The target was the CheW-like domain-containing protein from a SAR324 cluster bacterium.

Target sequence: MQNSNLVVSVDNNQQASSYQFVSFRVAGELFGVSILDVKEVTPMINITPVYHAPEEVLGYVNIRGEIHLVLDPRLILGLPAKKPDENSRIVIFKPTIAAPMGILVDHMEDVIEVRAHEVEQSGSIQGSSQGDNLNSQMISGICKLEKELLVVLNARNFLRKSSVS

Starting minibinder sequence: SRRLERRWEELYEEIEERLDGEGPADEEELEEAAVLLYEISEVMTGMKREVREGGASEEERREVERRQQETEELQLRYIERLIEWLFRQ

Modelled complex:
Amino acid sequence: MQNSNLVVSVDNNQQASSYQFVSFRVAGELFGVSILDVKEVTPMINITPVYHAPEEVLGYVNIRGEIHLVLDPRLILGLPAKKPDENSRIVIFKPTIAAPMGILVDHMEDVIEVRAHEVEQSGSIQGSSQGDNLNSQMISGICKLEKELLVVLNARNFLRKSSVS
Amino acid sequence: SRRLERRWEELYEEIEERLDGEGPADEEELEEAAVLLYEISEVMTGMKREVREGGASEEERREVERRQQETEELQLRYIERLIEWLFRQ
């Protein structure tokens, strides 16, 4: 019998009261994704370009024999382009959340823990019948911190264009 | 081991069949292929560990390296199909 080792079931009660986000900077803005969606974070490594790929695709990386697609979150989020540097990191998502892929971020910040009520769910209030939900799909919530906003992203939506059905 | 090699061959064939589709990339096929790619990567990890721990011959080491290269090529074909699906419009 597989005892979940209490990892999933016990922490579910803790997660109902709080969230933990892996946080990072892109173009100076603070973003985060659920720690549960992140497989690992790697230092900047060589990204092999994919010929003729759309500009949002930086290429792929080989991590211990596993190939991962790397996307440029700046272009997906509508932020100014910038070349990576030695502080850049690749946030790799768990394969059960998304295909083998990750995003290139400007640099990592600390894990941020917030209470569930401190996260304002995005997109729900706009309920816009005009049907432009792309920003709400990418942004799952906003959390007001002491000095800035934490923009919470849904890791699954980096791989979805407009096929949210 | 022979068990891992058979497992690798089964996964490789199944992934290749899913990636050989001549029609448009399909989200369900890509999700299924991603699961299999994760599994074949775990098998490769096991083979590499056996070579490291077992005093493998040069022939055994070369065979694991060849299977690793073939696995990476399969992963690249998956990446190409995934890009086609993501940006078809």
């Amino acid at each position: 019998m597989q005892n979940s080792n209490l990892v999933v079931s016990v922490d579910n009660n803790q997660q109902a009261s709080s969230y933990q986000f892996v946080s990072f900077r892109v173009a100076g803005e603070l973003f985060g994704v659920s720690i549960l969606d992140v497989k690992e974070v790697t230092p900047m490594i060589n990204i092999t370009p994919v010929y003729h790929a759309p500009e949002e695709v930086l290429g792929y990386v080989n991590i211990r024999g596993e190939i991962h697609l790397v996307l440029d979150p700046r272009l997906i989020l509508g932020l100014p382009a910038k070349k990576p540097d030695e502080n850049s990191r690749i946030v790799i998502f768990k394969p059960t959340i998304a295909a083998p892929m990750g995003i290139l971020v400007d640099h990592m910040e600390d894990v941020i823990e917030v209470r569930a009520h401190e996260v304002e769910q995005s997109g729900s209030i706009q309920g816009s019948s005009q049907g432009d939900n792309l920003n709400s799909q990418m942004i799952s919530g906003i959390c007001k911190l002491e000095k800035e906003l934490l923009v919470v992203l849904n890791a699954r939506n980096f791989l979805r264009k407009s096929s949210v059905s | 081991s022979r068990r891992l090699e058979r497992r690798w061959e089964e996964l490789y064939e199944e992934i290749e069949e899913r990636l050989d589709g001549e029609g448009p990339a399909d989200e369900e096929e890509l999700e299924e292929a991603a699961v299999l790619l994760y599994e074949i990567s775990e098998v490769m990890t096991g083979m590499k560990r056996e070579v490291r721990e077992g005093g493998a011959s040069e022939e055994e080491r070369r065979e694991v390296e060849r299977r690793q290269q073939e696995t990476e090529e399969l992963q690249l074909r998956y990446i190409e199909r995934l890009i086609e699906w993501l940006f078809r419009q």

All structures and binding effects described here were inferred by computation, not observed in experiments.

## Candidate 1: I83L

Binding to the target was assessed for the I83L variant, which was predicted to bind less strongly than the reference (the best design so far, here the starting sequence). In the binder's third helix, I83 had rested against the target's V50, V57 and L69. With leucine, the complex could not be modelled reliably. The two residues are equally large and similarly hydrophobic, so this patch may have been sensitive to where the side chain branched.

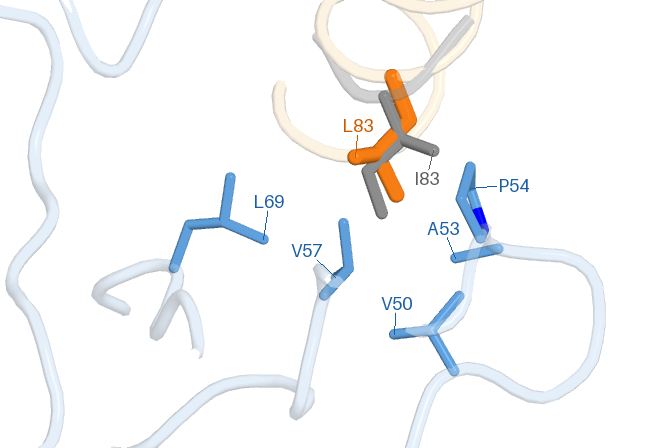
The I83L swap near target residues V50, V57 and L69, with the old side chain in gray, the new one in orange and the target's residues in blue. Dashes in these pictures mark polar contacts in a single prediction; some don't hold up in repeat predictions, and the text doesn't count them.

## Candidate 2: E31D+Y78K

Evaluation of E31D+Y78K gave a far looser predicted binder than the reference. E31, in the binder's second helix, had only grazed target R160, whereas Y78, in the third, had lain against target A99 and P100. No dependable placement emerged for the variant. Putting a charged lysine where a ring had covered nonpolar residues was a plausible cause, but its effect could not be separated from that of E31D.

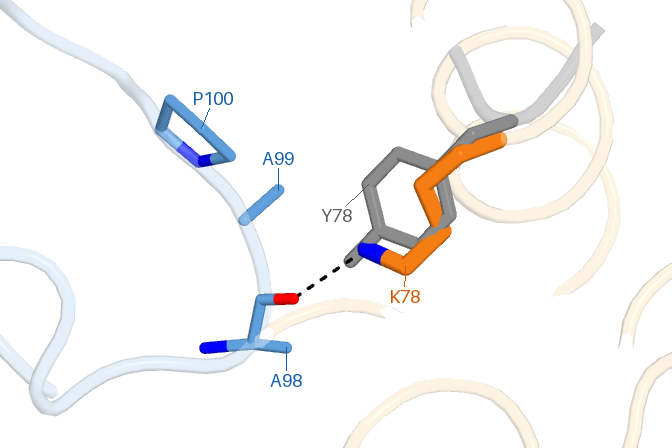
The Y78K swap beside target residues A98, A99 and P100.

## Candidate 3: E73D+W85R

Following E73D+W85R, predicted binding was greatly reduced, and the binder's position on the target became uncertain. Both residues belonged to the third helix, where E73 had made no consistent target contact and W85 had only brushed target L159 and K161. Such sparse contacts did not explain the loss. Aspartate favors helices less than glutamate does, and arginine might have been repelled by K161, but neither swap was tested alone.

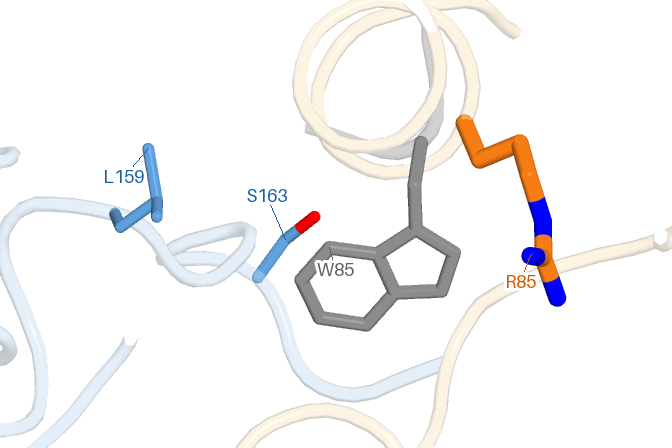
The W85R swap with target residues L159 and S163.

## Candidate 4: Y38L+F87L

The binder with Y38L+F87L was a stronger predicted hit than the reference. In the second helix, L38 kept the contact that tyrosine had made with target P95. Near the end of the third, F87 had spanned target P54, E56 and V57, while L87 met only P54. Binder I83 also lost touch with target V57 and L69.

The thinner set of contacts did not account for the gain, and neither swap could be credited individually, although the pair showed that these aromatic rings were dispensable in the model. Both swaps were carried forward into a new reference.

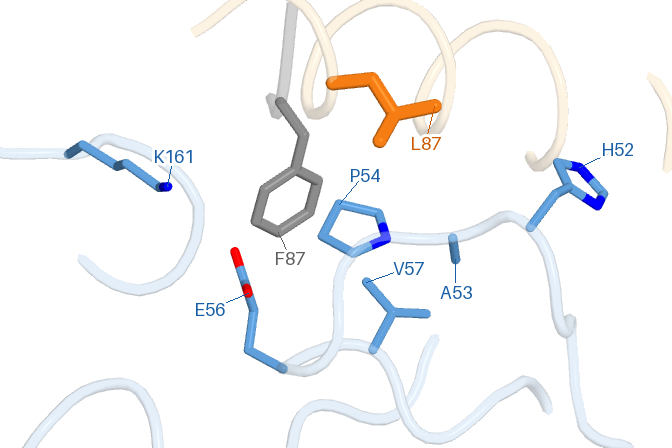
The F87L swap near target residues P54, E56 and V57.

## Candidate 5: Q75L

Carrying Q75L, the binder was predicted to bind far worse than the reference. Q75, in the third helix, had both leaned against target I67 and formed a hydrogen bond with its backbone. The leucine variant yielded no trustworthy model of the complex. Leucine can supply nonpolar contact but has no side-chain hydrogen-bonding group, so the bond to the target's strand was probably important for anchoring the helix.

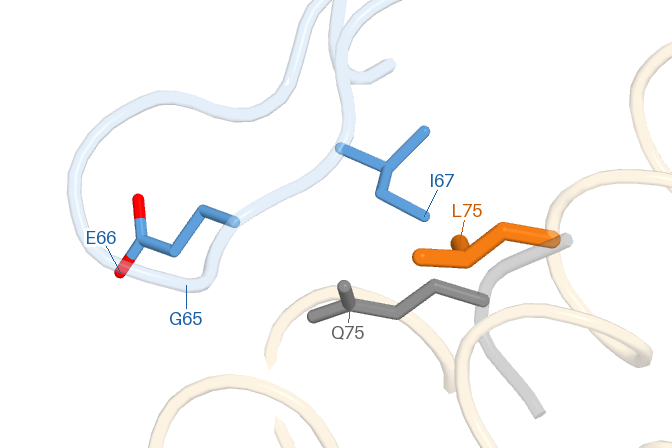
The Q75L swap beside target residues G65, E66 and I67.

## Candidate 6: I79V

When the I79V variant was assessed, it was predicted to bind much less strongly than the reference. I79, a helical turn beyond Q75, had sat against target L69, whereas the shorter valine made only glancing contact with I67 and L69. Binder L82 gained a contact with L69, and binder S41 lost its contact with target E66. Removing a single carbon apparently left a hydrophobic site underfilled, and L82 did not make up the difference.

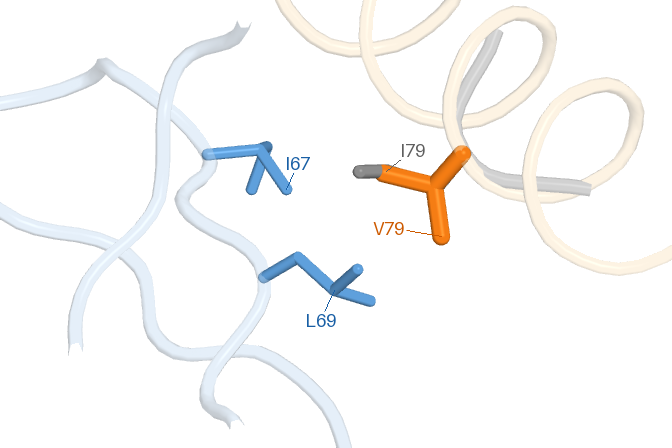
The I79V swap with target residues I67 and L69.

## Candidate 7: L86M

The L86M swap produced a tighter predicted binder than the reference. Late in the third helix, L86 had contacted target L159, and methionine kept that contact while also reaching target V57. In addition, binder I83 regained target L69, and binder Q89 formed a hydrogen bond with the backbone of L159. A longer, more flexible nonpolar side chain seemed well suited to bridging V57 and L159. L86M was added to the reference.

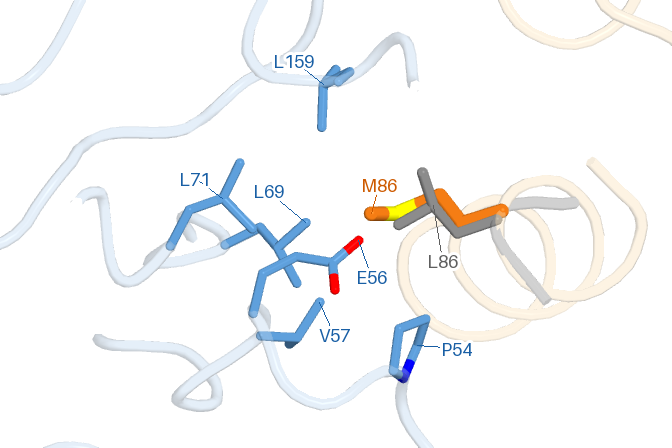
The L86M swap among target residues including V57, L69 and L159.

## Candidate 8: S41N

Following S41N, predicted binding to the target was enhanced. This second-helix position lay against target E66 both before and after the swap. The new contacts arose elsewhere: binder Q75 added a hydrogen bond to the backbone of target G65, and binder L82 settled against target A99. The larger polar side chain may have adjusted how the binder sat, since its own contact offered no clear explanation. S41N was retained in the reference.

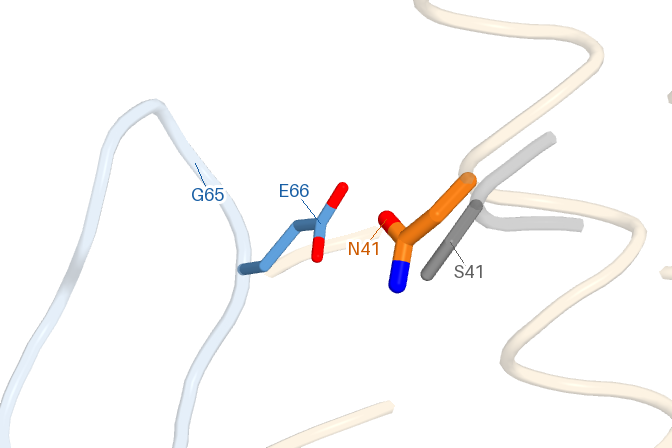
The S41N swap next to target residues G65 and E66.

## Candidate 9: M86Q

The binder with M86Q was a much weaker predicted hit than the reference. Methionine had bridged target V57 and L159. Glutamine kept L159 but gave up V57, instead contacting and hydrogen bonding to target R160. Binder W85 moved from target L159 to R160, K161 and S162. The salt bridge from binder E27 to R160 was lost, as was the contact of binder L82 with target A99.

Glutamine is about as long as methionine, which suggested that position 86 needed nonpolar character as well as reach. The new hydrogen bonding evidently did not compensate for what was lost.

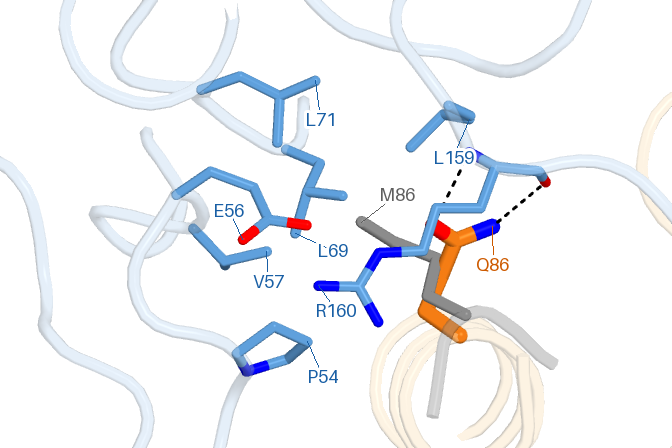
The M86Q swap among target residues including V57, L159 and R160.

## Candidate 10: E31L

Carrying E31L, the binder was expected to bind about as well as the reference. In the reference, this second-helix glutamate had only skimmed target A98. Leucine made fuller contact with target T96 and A98, and binder L82 picked up target L69. The added nonpolar contact brought no clear computed benefit, perhaps because it lay at the margin of the interface. The swap was not kept.

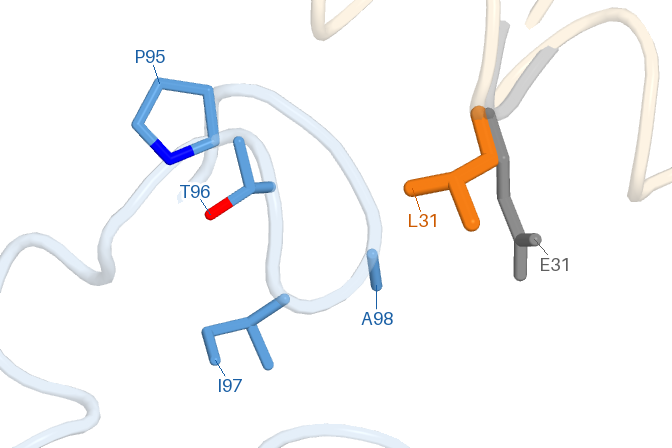
The E31L swap near target residues T96 and A98.

## Candidate 11: Y78V

On assessment, the Y78V variant was predicted to bind far less strongly than the reference. The tyrosine had lain against target P100, while valine made no lasting contact with the target. Aromatic rings often stack favorably on proline, and valine was probably too short to substitute. Its lower preference for helices may have added to the cost.

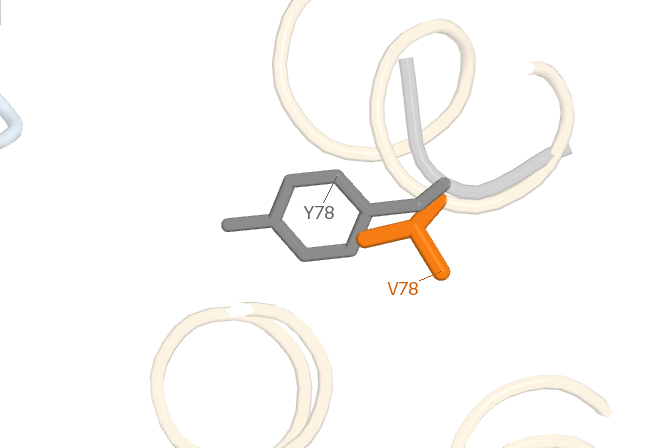
The Y78V swap, with the old binder overlaid on the new pose and no target residue close enough to be drawn.

## Candidate 12: Y78L

Evaluation of Y78L yielded a far looser predicted binder than the reference. Leucine still reached target P100, as tyrosine had, although binder L82 lost its contact with target L159. Since leucine is nonpolar and favors helices, neither those properties nor simply touching P100 appeared sufficient. The tyrosine's broad, flat ring or its hydroxyl group may have been what mattered.

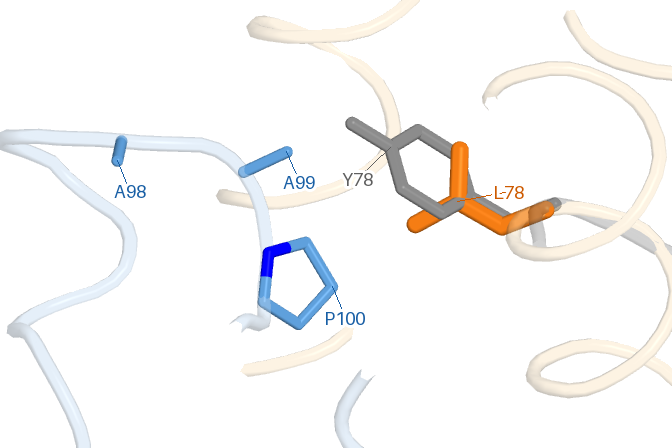
The Y78L swap beside target residues A98, A99 and P100.

## Candidate 13: E27W

Following E27W, predicted binding was essentially unaltered. E27, in the second helix, had formed a salt bridge with target R160, and tryptophan instead lay against L159 and R160. Binder L82 gained target L69 and lost A99. An indole ring can interact well with both leucine and arginine, so the new contacts may have roughly offset the lost charge pair. The reference kept its glutamate.

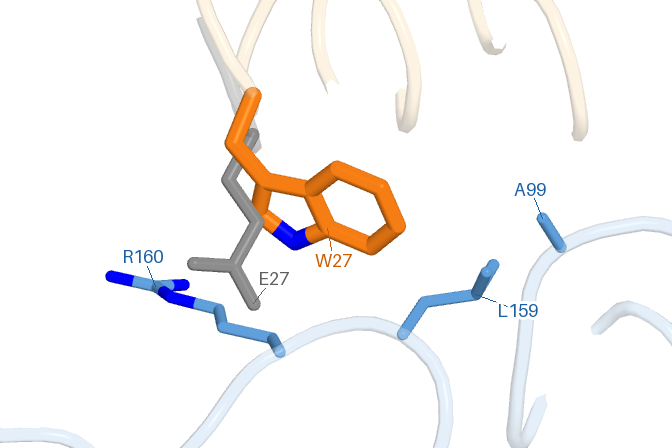
The E27W swap with target residues A99, L159 and R160.

## Candidate 14: Q68N

The binder with Q68N was a predicted hit comparable to the reference. Q68, in the third helix, had formed a hydrogen bond with the backbone of target G65, which the shorter asparagine scarcely reached. That bond appeared to contribute little, possibly because binder Q75 also bonded to the G65 backbone. The swap was not carried forward.

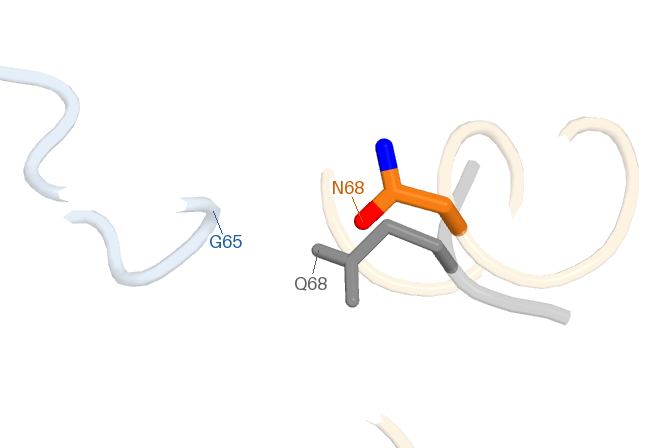
The Q68N swap next to target residue G65.

## Candidate 15: Y78Q

Carrying Y78Q, the binder was predicted to bind worse than the reference. Glutamine made only faint contact with target P100, where tyrosine had rested firmly. The penalty was smaller than with valine or leucine, an order the contacts did not explain. All three replacements were nevertheless consistent with a preference for tyrosine's shape and chemistry at this site.

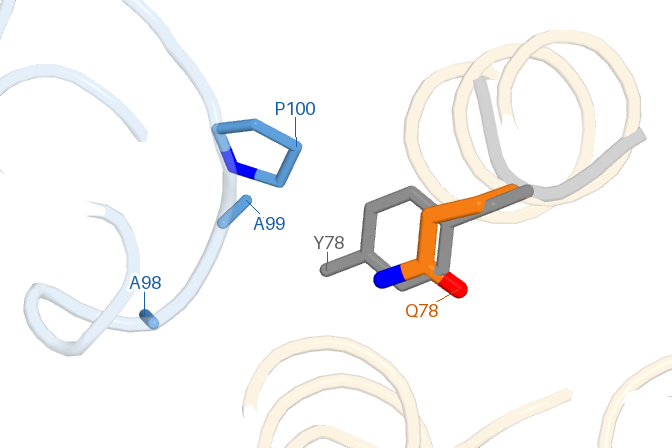
The Y78Q swap beside target residues A98, A99 and P100.

## Candidate 16: E27D+L82D

The E27D+L82D variant was assessed and predicted to bind much less strongly than the reference, in a different orientation. E27 had paired with target R160, but D27 had no stable target contact. L82, in the third helix, had sat against target A99 and L159, whereas D82 formed a hydrogen bond with the backbone of target V41. Placing a charge against a nonpolar surface may have displaced the binder, although the shortening of residue 27 could also have contributed.

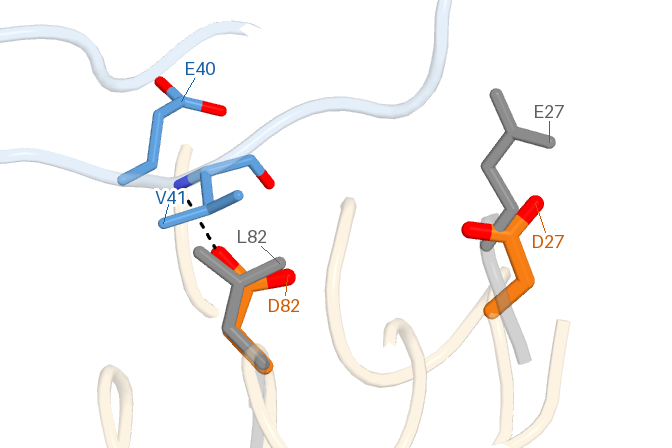
The E27D+L82D swaps, with the old binder overlaid on the new pose and target residues E40 and V41 drawn.

## Final design and target preferences

The best design was candidate 8, which carried Y38L+S41N+L86M+F87L. It was predicted to bind far better than the starting design, and its interface was modelled with confidence.

Final sequence: SRRLERRWEELYEEIEERLDGEGPADEEELEEAAVLLLEINEVMTGMKREVREGGASEEERREVERRQQETEELQLRYIERLIEWMLRQ

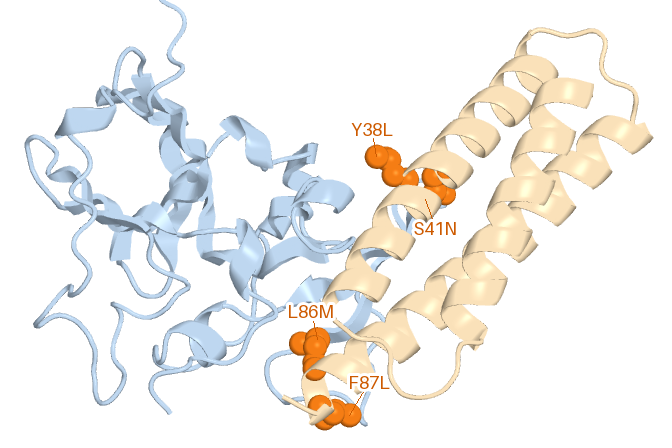
The whole final complex, with the target in pale blue, the binder in pale orange and the side chains that differ from the start as orange spheres.

The predictions favored an interface carried mainly by the binder's third helix. Its nonpolar face called for closely fitted side chains: isoleucine at 79 against target L69, isoleucine at 83 against V50, A53 and L69, and methionine at 86 across V57 and L159. Tyrosine at 78, against target P100, was preferred to every replacement tried. Glutamine at 75 supplied hydrogen bonds to the backbone of target G65 and I67. Binder E72, L76 and E80 also contacted the target, at N62, Y60 and H52 respectively, but were never varied.

The predictions also favored asparagine over serine at binder position 41, beside target E66, and leucines at 38 and 87 when introduced together. Positions 27, 31 and 68 each accepted a substitution with little computed effect.

The changes to avoid, according to the predictions, were shortening binder I79, altering the branching of I83, removing the amide of Q75, replacing Y78 and making position 86 polar. Charges at 82 and 85 were also suspect, although each was tested only alongside another swap. Overall, the modelled target favored exact nonpolar fit and a well-placed backbone anchor over simply adding contacts.